# Fitting a minibinder to a DUF1569 protein

The surface covered on this DUF1569 domain-containing protein from Bacteroidota is made of helices and loops. It offers aliphatic and aromatic side chains for packing, along with polar groups for hydrogen bonding.

Target sequence: MSQKSETEKVGSKEFFTPKALSVYTKRINRLTPHSERQWGTMEADQMLHHLNLACGSSLGYFNLADESTFLTRTIFKWLLIDILPQMPKGLKMPVGFKIPLNRHFDFEQEKNILLEIIATATSSKSTSSWTAHVGFGHLSNSQWAKLLSKHIDYHLKQFGV

Starting minibinder, 82 residues: MTEEQRYLLRLFYEAARARNGPPSPKELKKLEKKFRSMFDDDDDYDDDDPERTVTYNPNAPNANSELVKAFLSEYSSSDDDQ

Here is the predicted structure of the unmutated complex.
């Protein structure tokens, strides 16, 4: 269950603002190495690493193999990004973002990396230099804001923050 | 399928119909197969995950960040004779 503070909600219109960074920083700082998942299979360090892969690849820090198809770039993108208010549970993630269940990471290091990546993303004025999404292909500024706000919120809620 | 997945499947059909017109029975079967593949919850990985194609981009924002460099060291795929 997520916190119900109004400062915890980052709408897509607020994603590229200092308020978004403030909200995400507060929520992420409530995580501990012992934070328990509410659903799914990842531990907290694995979830942080997963977000670093997804958000870092969006900013172009590194490239992942394309996994998109015509349907994921069109109908599925529209449904998940533009229509649904939040990401549904049980959605298969791209292979490039998956974390092996036997792999563990330095929690504090992953948290600090995520905070740096989020600071960079939320301070961006345009996404025109960002990398095409591994599953959805090209996204507009608005679509990136919608996707990232939903994706980050999904995993923070997944760990009770 | 879960109730949420059934609801999403209905929305997926409506989006396809709105974009491409009423699908044929063959097209419906293909759409449902594709939709189901997106909710594969088979989560038992091998201990040795196949290496991803992850390459560093020197033109990225904060490309010289020591934290980002440390993160990317997990994904080296071009080392000489490790």
């Amino acid at each position: 269950m997520s916190q119900k503070s109004e400062t915890e909600k980052v709408g897509s219109k607020e994603f590229f603002t200092p308020k978004a960074l403030s909200v995400y920083t507060k929520r992420i700082n409530r995580l501990t190495p012992h934070s328990e998942r509410q659903w799914g299979t990842m531990e907290a360090d694995q979830m942080l690493h997963h977000l670093n892969l997804a958000c870092g690849s969006s900013l172009g820090y590194f490239n992942l193999a394309d996994e998109s198809t015509f349907l994921t770039r069109t109908i599925f993108k529209w449904l998940l990004i533009d229509i649904l208010p939040q990401m549904p549970k049980g959605l298969k993630m791209p292979v490039g973002f998956k974390i092996p269940l036997n792999r563990h990471f330095d929690f504090e290091q992953e948290k600090n990396i995520l905070l740096e990546i989020i600071a960079t993303a939320t301070s961006s004025k345009s996404t025109s230099s960002w990398t095409a999404h591994v599953g959805f292909g090209h996204l507009s500024n608005s679509q990136w804001a919608k996707l990232l706000s939903k994706h980050i919120d999904y995993h923070l809620k997944q760990f009770g923050v | 399928m879960t109730e949420e997945q059934r609801y999403l499947l209905r929305l997926f059909y409506e989006a396809a119909r709105a974009r491409n017109g009423p699908p044929s029975p063959k097209e419906l079967k293909k759409l449902e197969k594709k939709f189901r593949s997106m909710f594969d919850d088979d989560d038992d990985y091998d201990d040795d995950d196949p290496e991803r194609t992850v390459t560093y981009n020197p033109n990225a924002p904060n490309a010289n960040s020591e934290l980002v460099k440390a993160f990317l060291s997990e994904y080296s795929s071009s080392d000489d004779d490790q």

Every structure and outcome here is computed rather than measured, with each effect judged by scoring a predicted interface. Each trial makes substitutions in the incumbent, the best binder design so far.

## Trial 1: L11I, L67F, Y75L

Together, L11I, L67F and Y75L are expected to hurt. They move a side-chain branch in helix 1, and add one ring while removing another in helix 3. Neither this variant nor the starting design is placed reliably on the target, so contacts cannot explain the result.

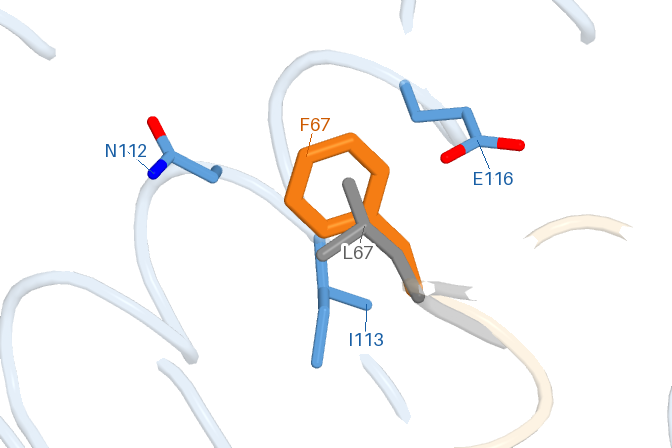
L67F near target Asn112, Ile113 and Glu116, with the old side chain gray, the new one orange and target residues blue. Throughout, dashed lines are the polar contacts of just the one model drawn; only those that persist from model to model count as bonds in the text.

## Trial 2: E4F, L8I

The pair E4F and L8I is inferior by the score. Helix 1 trades an acid for an aromatic ring and gains a β-branched residue, generally less favorable in a helix than leucine. The binding geometry remains uncertain.

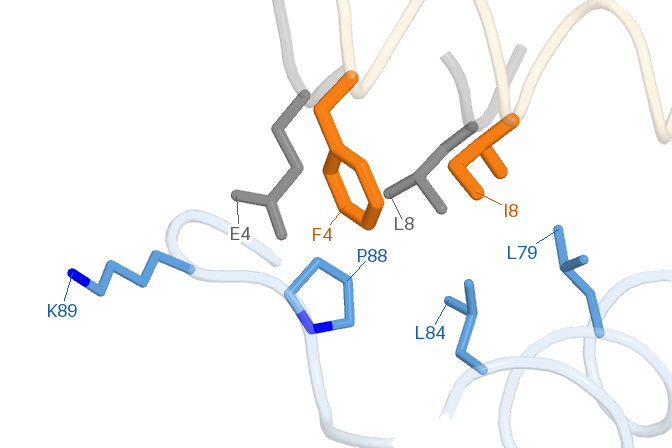
L8I and E4F with target Leu79, Leu84, Pro88 and Lys89.

## Trial 3: T53D, A60R

Introducing T53D and A60R is expected to hurt. Both put charges in binder loops. Charges are costly to bury without partners, but no dependable model shows whether that happens here.

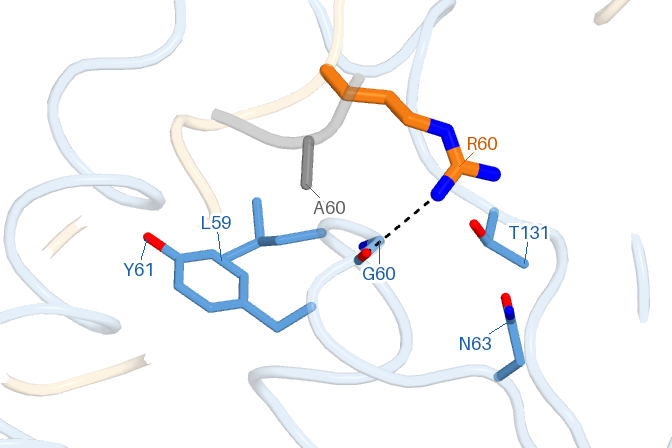
A60R beside target Leu59, Gly60, Tyr61 and Asn63.

## Trial 4: T55A, L72D

With T55A and L72D, the design scores as inferior. Alanine generally suits the binder's strand less than threonine does, and aspartate suits helix 3 less than leucine. Either could unsettle the fold, though there are no trustworthy contacts to consult.

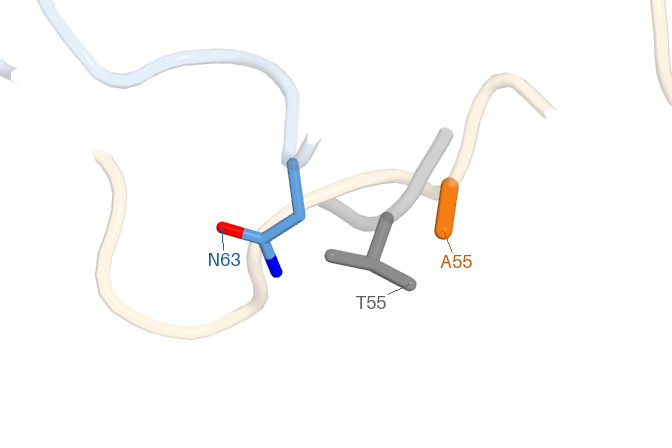
T55A next to target Asn63.

## Trial 5: E74T

The substitution E74T leaves the score essentially unchanged. It removes a negative charge from helix 3 of a binder whose placement is still unresolved. The starting design remains the incumbent.

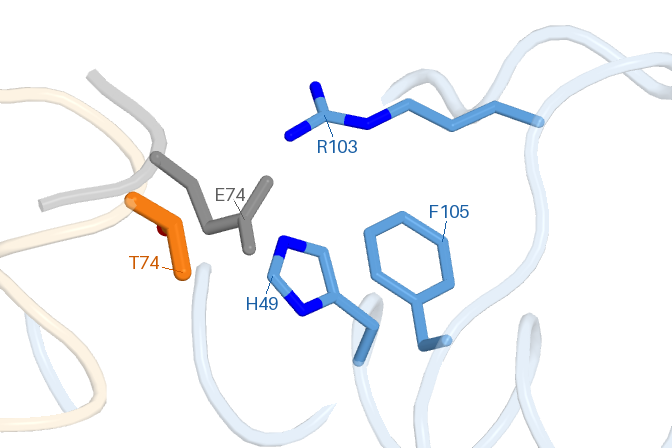
E74T with target His49, Arg103 and Phe105.

## Trial 6: K30Y, F71W

Combining K30Y and F71W is expected to help, and both enter the incumbent. The binder now takes a credible position. In helix 3, Trp71 lies against target His49, Asn52, Phe62 and Ile113 and hydrogen-bonds to target Glu110. In helix 2, Tyr30 just grazes target Leu71. Added aromatic surface may help seat the binder, but the two contributions cannot be separated.

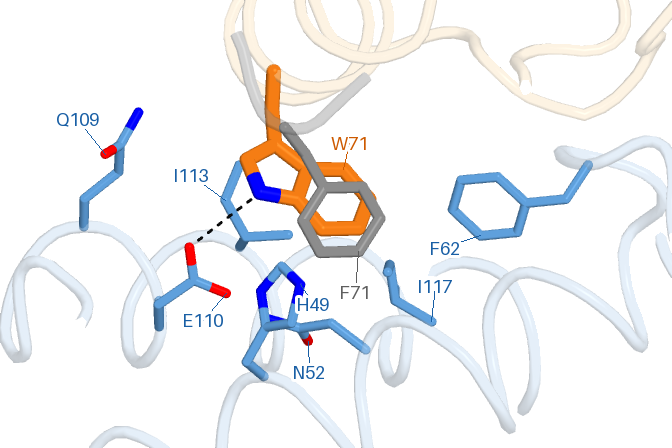
F71W among target His49, Asn52, Phe62, Glu110 and Ile113.

## Trial 7: V68A, S73K

V68A with S73K makes no appreciable difference, and neither is kept. Shortening Val68 in helix 3 gives up its contacts with target Tyr61 and Glu116, while position 73 has no lasting partner in either form. Other contacts shift, and gains such as binder Phe12 meeting target Leu79 may offset the losses.

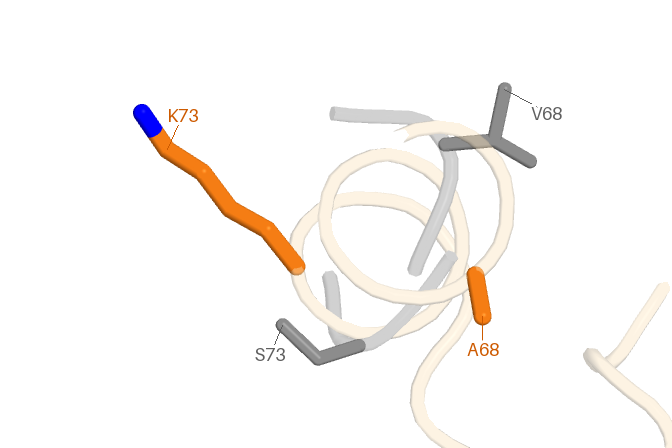
V68A and S73K, with the old binder overlaid on the new pose and no target residue close enough to draw.

## Trial 8: R19T, T55N

The variant carrying R19T and T55N is inferior by the score and loses its reliable placement. In the incumbent, Arg19 of helix 1 only brushes target Thr74 and Ile75, whereas Thr55 pairs backbone to backbone with target Asn63. Threonine may hold the strand in shape better than asparagine or the earlier alanine, although neither replacement is tested alone.

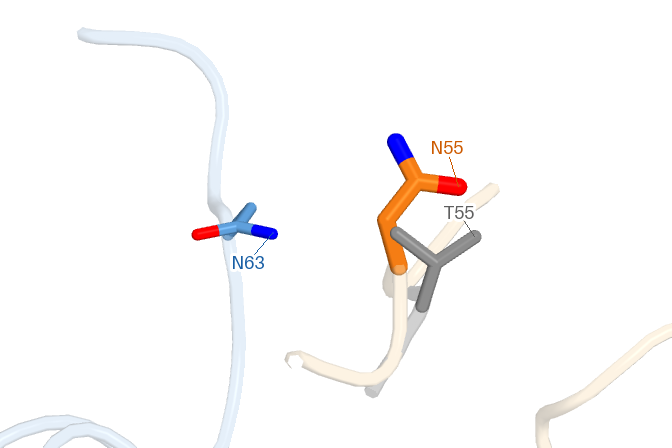
T55N alongside target Asn63.

## Trial 9: R19K, D49E

R19K and D49E score about level with the incumbent, which stays. Both preserve charge at the fringe of the interface. Binder Lys19 loses arginine's faint contact with target Thr74 and Ile75, and the longer Glu49, in a binder loop, just reaches target Pro100.

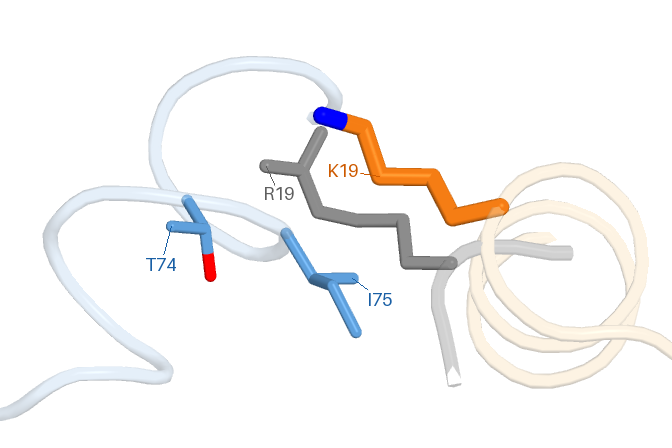
R19K near target Thr74 and Ile75.

## Trial 10: F12A, W71F

F12A paired with W71F is superior by the score, and both carry forward. Binder Phe71 gives up the hydrogen bond to target Glu110 but keeps tryptophan's packing partners and adds target Ile117. That bond therefore appears dispensable.

In helix 1, Phe12 rests on target Ile75 and Phe76, which Ala12 only skims. Binder Leu31 and Lys34 now meet target Phe76, suggesting that the smaller residue makes room for helix 2, even as some contacts with target Tyr61 disappear.

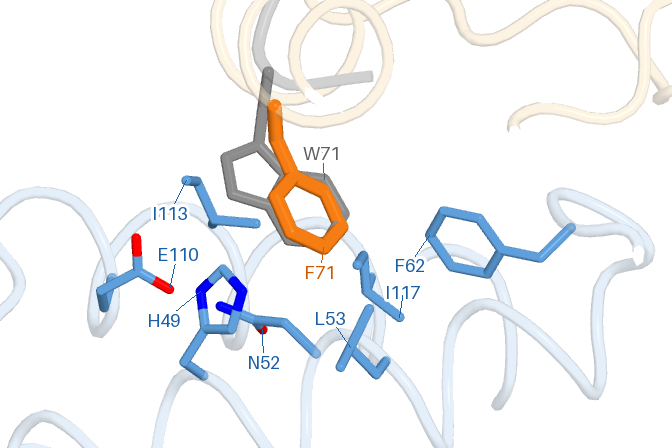
W71F amid target His49, Asn52, Phe62, Glu110, Ile113 and Ile117.

## Trial 11: A15I, V54I, N64S

The set A15I, V54I and N64S is expected to help and joins the incumbent. In helix 1, Ile15 retains alanine's contact with target Ile75 and reaches target Leu79 and Ile83, while binder Arg19 takes over target Trp78. On the strand, Ile54 keeps target Phe62 and Leu64 and exchanges target Gly96 for Leu53 and Phe97. Binder loop position 64 makes no persistent contact before or after. Fuller packing of two nonpolar patches is a plausible explanation.

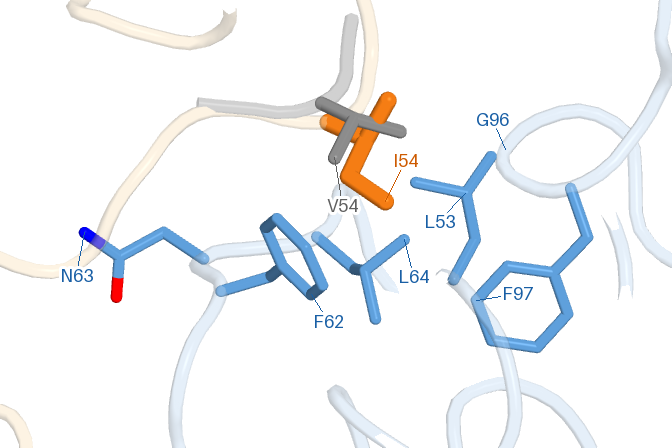
V54I with target Leu53, Phe62, Leu64, Gly96 and Phe97.

## Trial 12: F39V

On its own, F39V is expected to hurt greatly. Phe39, in a binder loop, lies across target Pro88, Gly90 and Leu91, and with valine there the complex is no longer confidently predicted. A broad ring can cover proline and the exposed backbone at glycine, a span that valine probably cannot match.

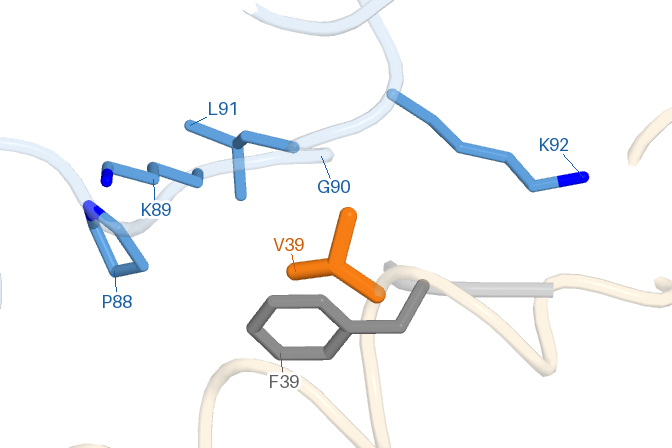
F39V beside target Pro88, Gly90 and Leu91.

## Trial 13: D49W, P58R, Y75A

D49W, P58R and Y75A yield an inferior design by the score. In helix 3, Tyr75 hydrogen-bonds to target His49 and nestles against it and target Leu53 and Phe62. Alanine loses all of this. In the binder loops, Arg58 drops proline's light touch on target Asn63, while Trp49 gains packing along target Lys98, Ile99 and Pro100. The missing tyrosine seems the likeliest cost, though binder Ile54 also parts from target Phe97.

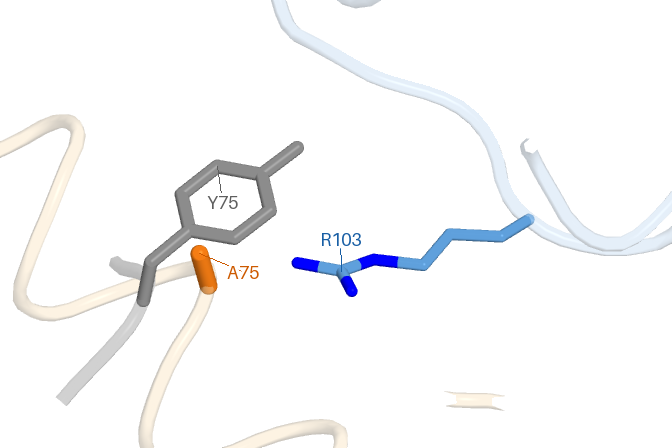
Y75A with target Arg103, the old binder overlaid on the new pose.

## Trial 14: N57D, A63R

The loop substitutions N57D and A63R are far inferior by the score. Binder Asn57 hydrogen-bonds to the backbone of target Gly60, pairs its own backbone with target Tyr61, and contacts target Phe62 and Asn63. Asp57 retains only a glancing contact with the last of these. Aspartate lacks the amide's hydrogen-bond donor, which may explain the collapse. Binder Arg63 merely skirts target Tyr61 and Thr120, but its bulk and charge could also contribute.

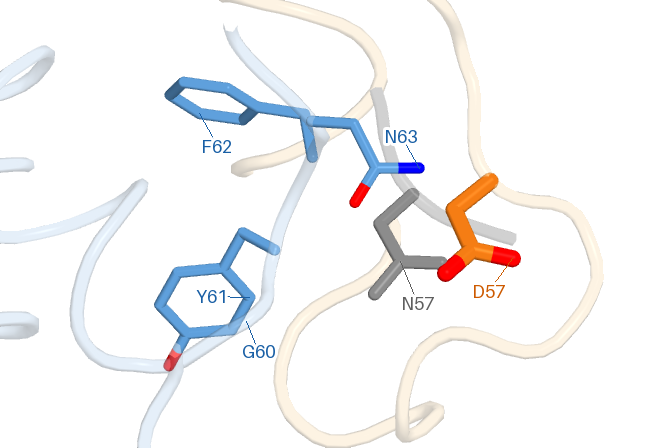
N57D against target Gly60, Tyr61, Phe62 and Asn63.

## Trial 15: N20F

The single substitution N20F is expected to help and is retained. Asn20 in helix 1 has no regular partner, whereas Phe20 settles against target Phe70, Ile75 and Trp78. The gain belongs to this position and probably comes from covering a hydrophobic, largely aromatic cluster.

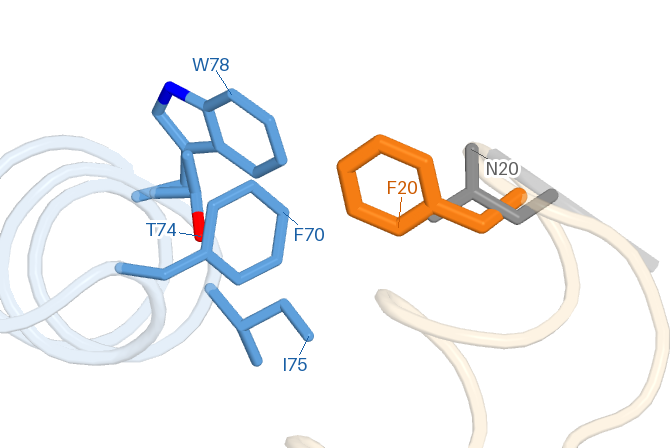
N20F with target Phe70, Ile75 and Trp78.

## Trial 16: A16N, Y30F, D42S

Together, A16N, Y30F and D42S are neutral by the score and are not adopted. In helix 1, Asn16 meets target Ile75 as alanine does. Binder Phe30 preserves the contact with target Leu71, suggesting that the tyrosine hydroxyl matters little. Binder loop position 42 stays unengaged.

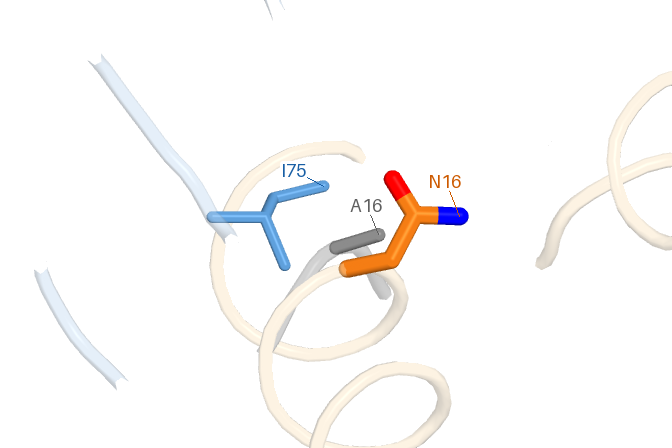
A16N next to target Ile75.

## Trial 17: K34S, D46T, T53Y

With K34S, D46T and T53Y, the design is superior by the score and becomes the incumbent. Unlike Asp46, which lacks a stable partner, binder Thr46 leans on target Lys98 and forms backbone hydrogen bonds with target Ile99 and Leu101. Its loop neighbors Asp43 and Asp44 gain hydrogen bonds to target Lys98 and Thr41, respectively.

Binder Tyr53 keeps the backbone bond to target Ala65 and adds packing against target Val95. Ser34 in helix 2 loses target Leu71 but retains target Phe76. A better-seated loop may underlie the gain, though no substitution is isolated.

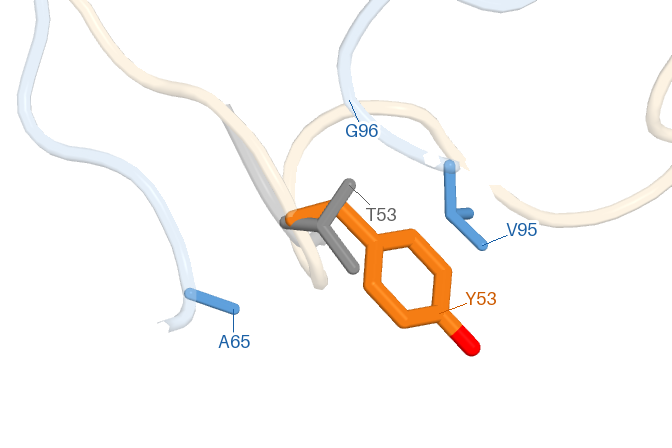
T53Y near target Ala65, Val95 and Gly96.

## Trial 18: T46V, E74L

Applying T46V and E74L is expected to hurt, so neither is kept. Binder Val46, similar in shape to threonine, reproduces its contacts. In helix 3, Leu74 replaces glutamate's salt bridge to target Arg103 with only a backbone hydrogen bond. The lost charge pair is the likelier cause. E74T may have been neutral because that earlier design had no settled interface.

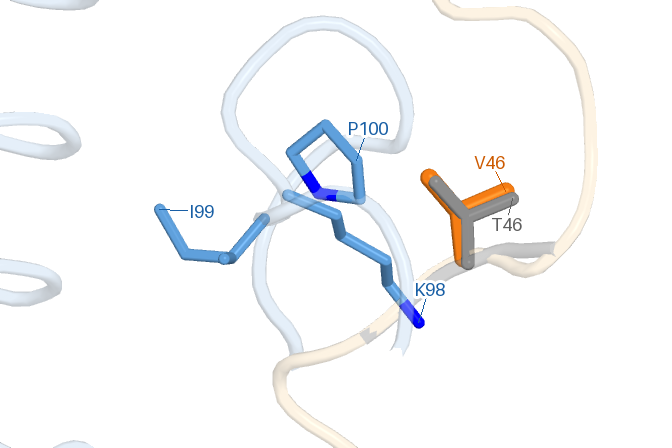
T46V beside target Lys98, Ile99 and Pro100.

## The resulting design

The best design comes from trial 17 and carries F12A, A15I, N20F, K30Y, K34S, D46T, T53Y, V54I and N64S. It is far superior to the start by the score, and its interface is confidently predicted.

Final sequence: MTEEQRYLLRLAYEIARARFGPPSPKELKYLEKSFRSMFDDDDDYTDDDPERYITYNPNAPNASSELVKAFLSEYSSSDDDQ

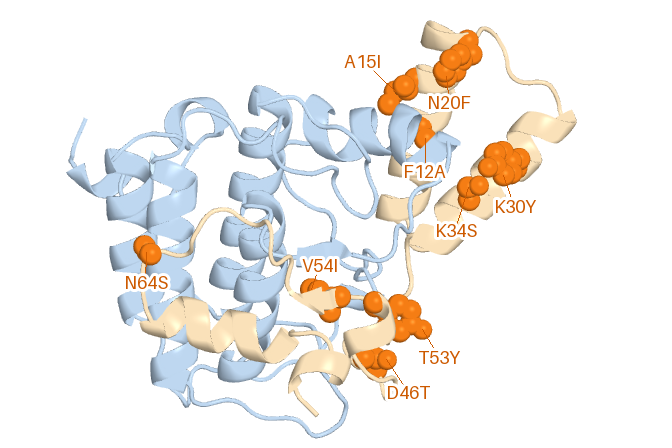
The whole final complex, with the target pale blue, the binder pale orange and side chains that differ from the start as orange spheres.

## What this target wants from a binder

The predictions favor nonpolar cover for the target stretch from Phe70 to Leu91. Binder Ile15 and Phe20 supply aliphatic and aromatic bulk, either tyrosine or phenylalanine serves at position 30, and Phe39 spans the target loop. A small residue at binder position 12 may let its neighbors close in.

Around target Phe62, the favored binder residues are Ile54, Phe71 and Tyr75, with an acidic Glu74 facing target Arg103. Along the target's loops, the models favor backbone pairing through binder Thr46, Tyr53, Thr55 and Asn57, with an amide side chain at the last position.

The clearest change to avoid is shrinking binder Phe39 to valine. Less certainly, because they come in combinations, the predictions also disfavor aspartate at binder position 57, replacing Thr55, removing the ring of Tyr75, and losing the charge of Glu74 once its salt bridge has formed.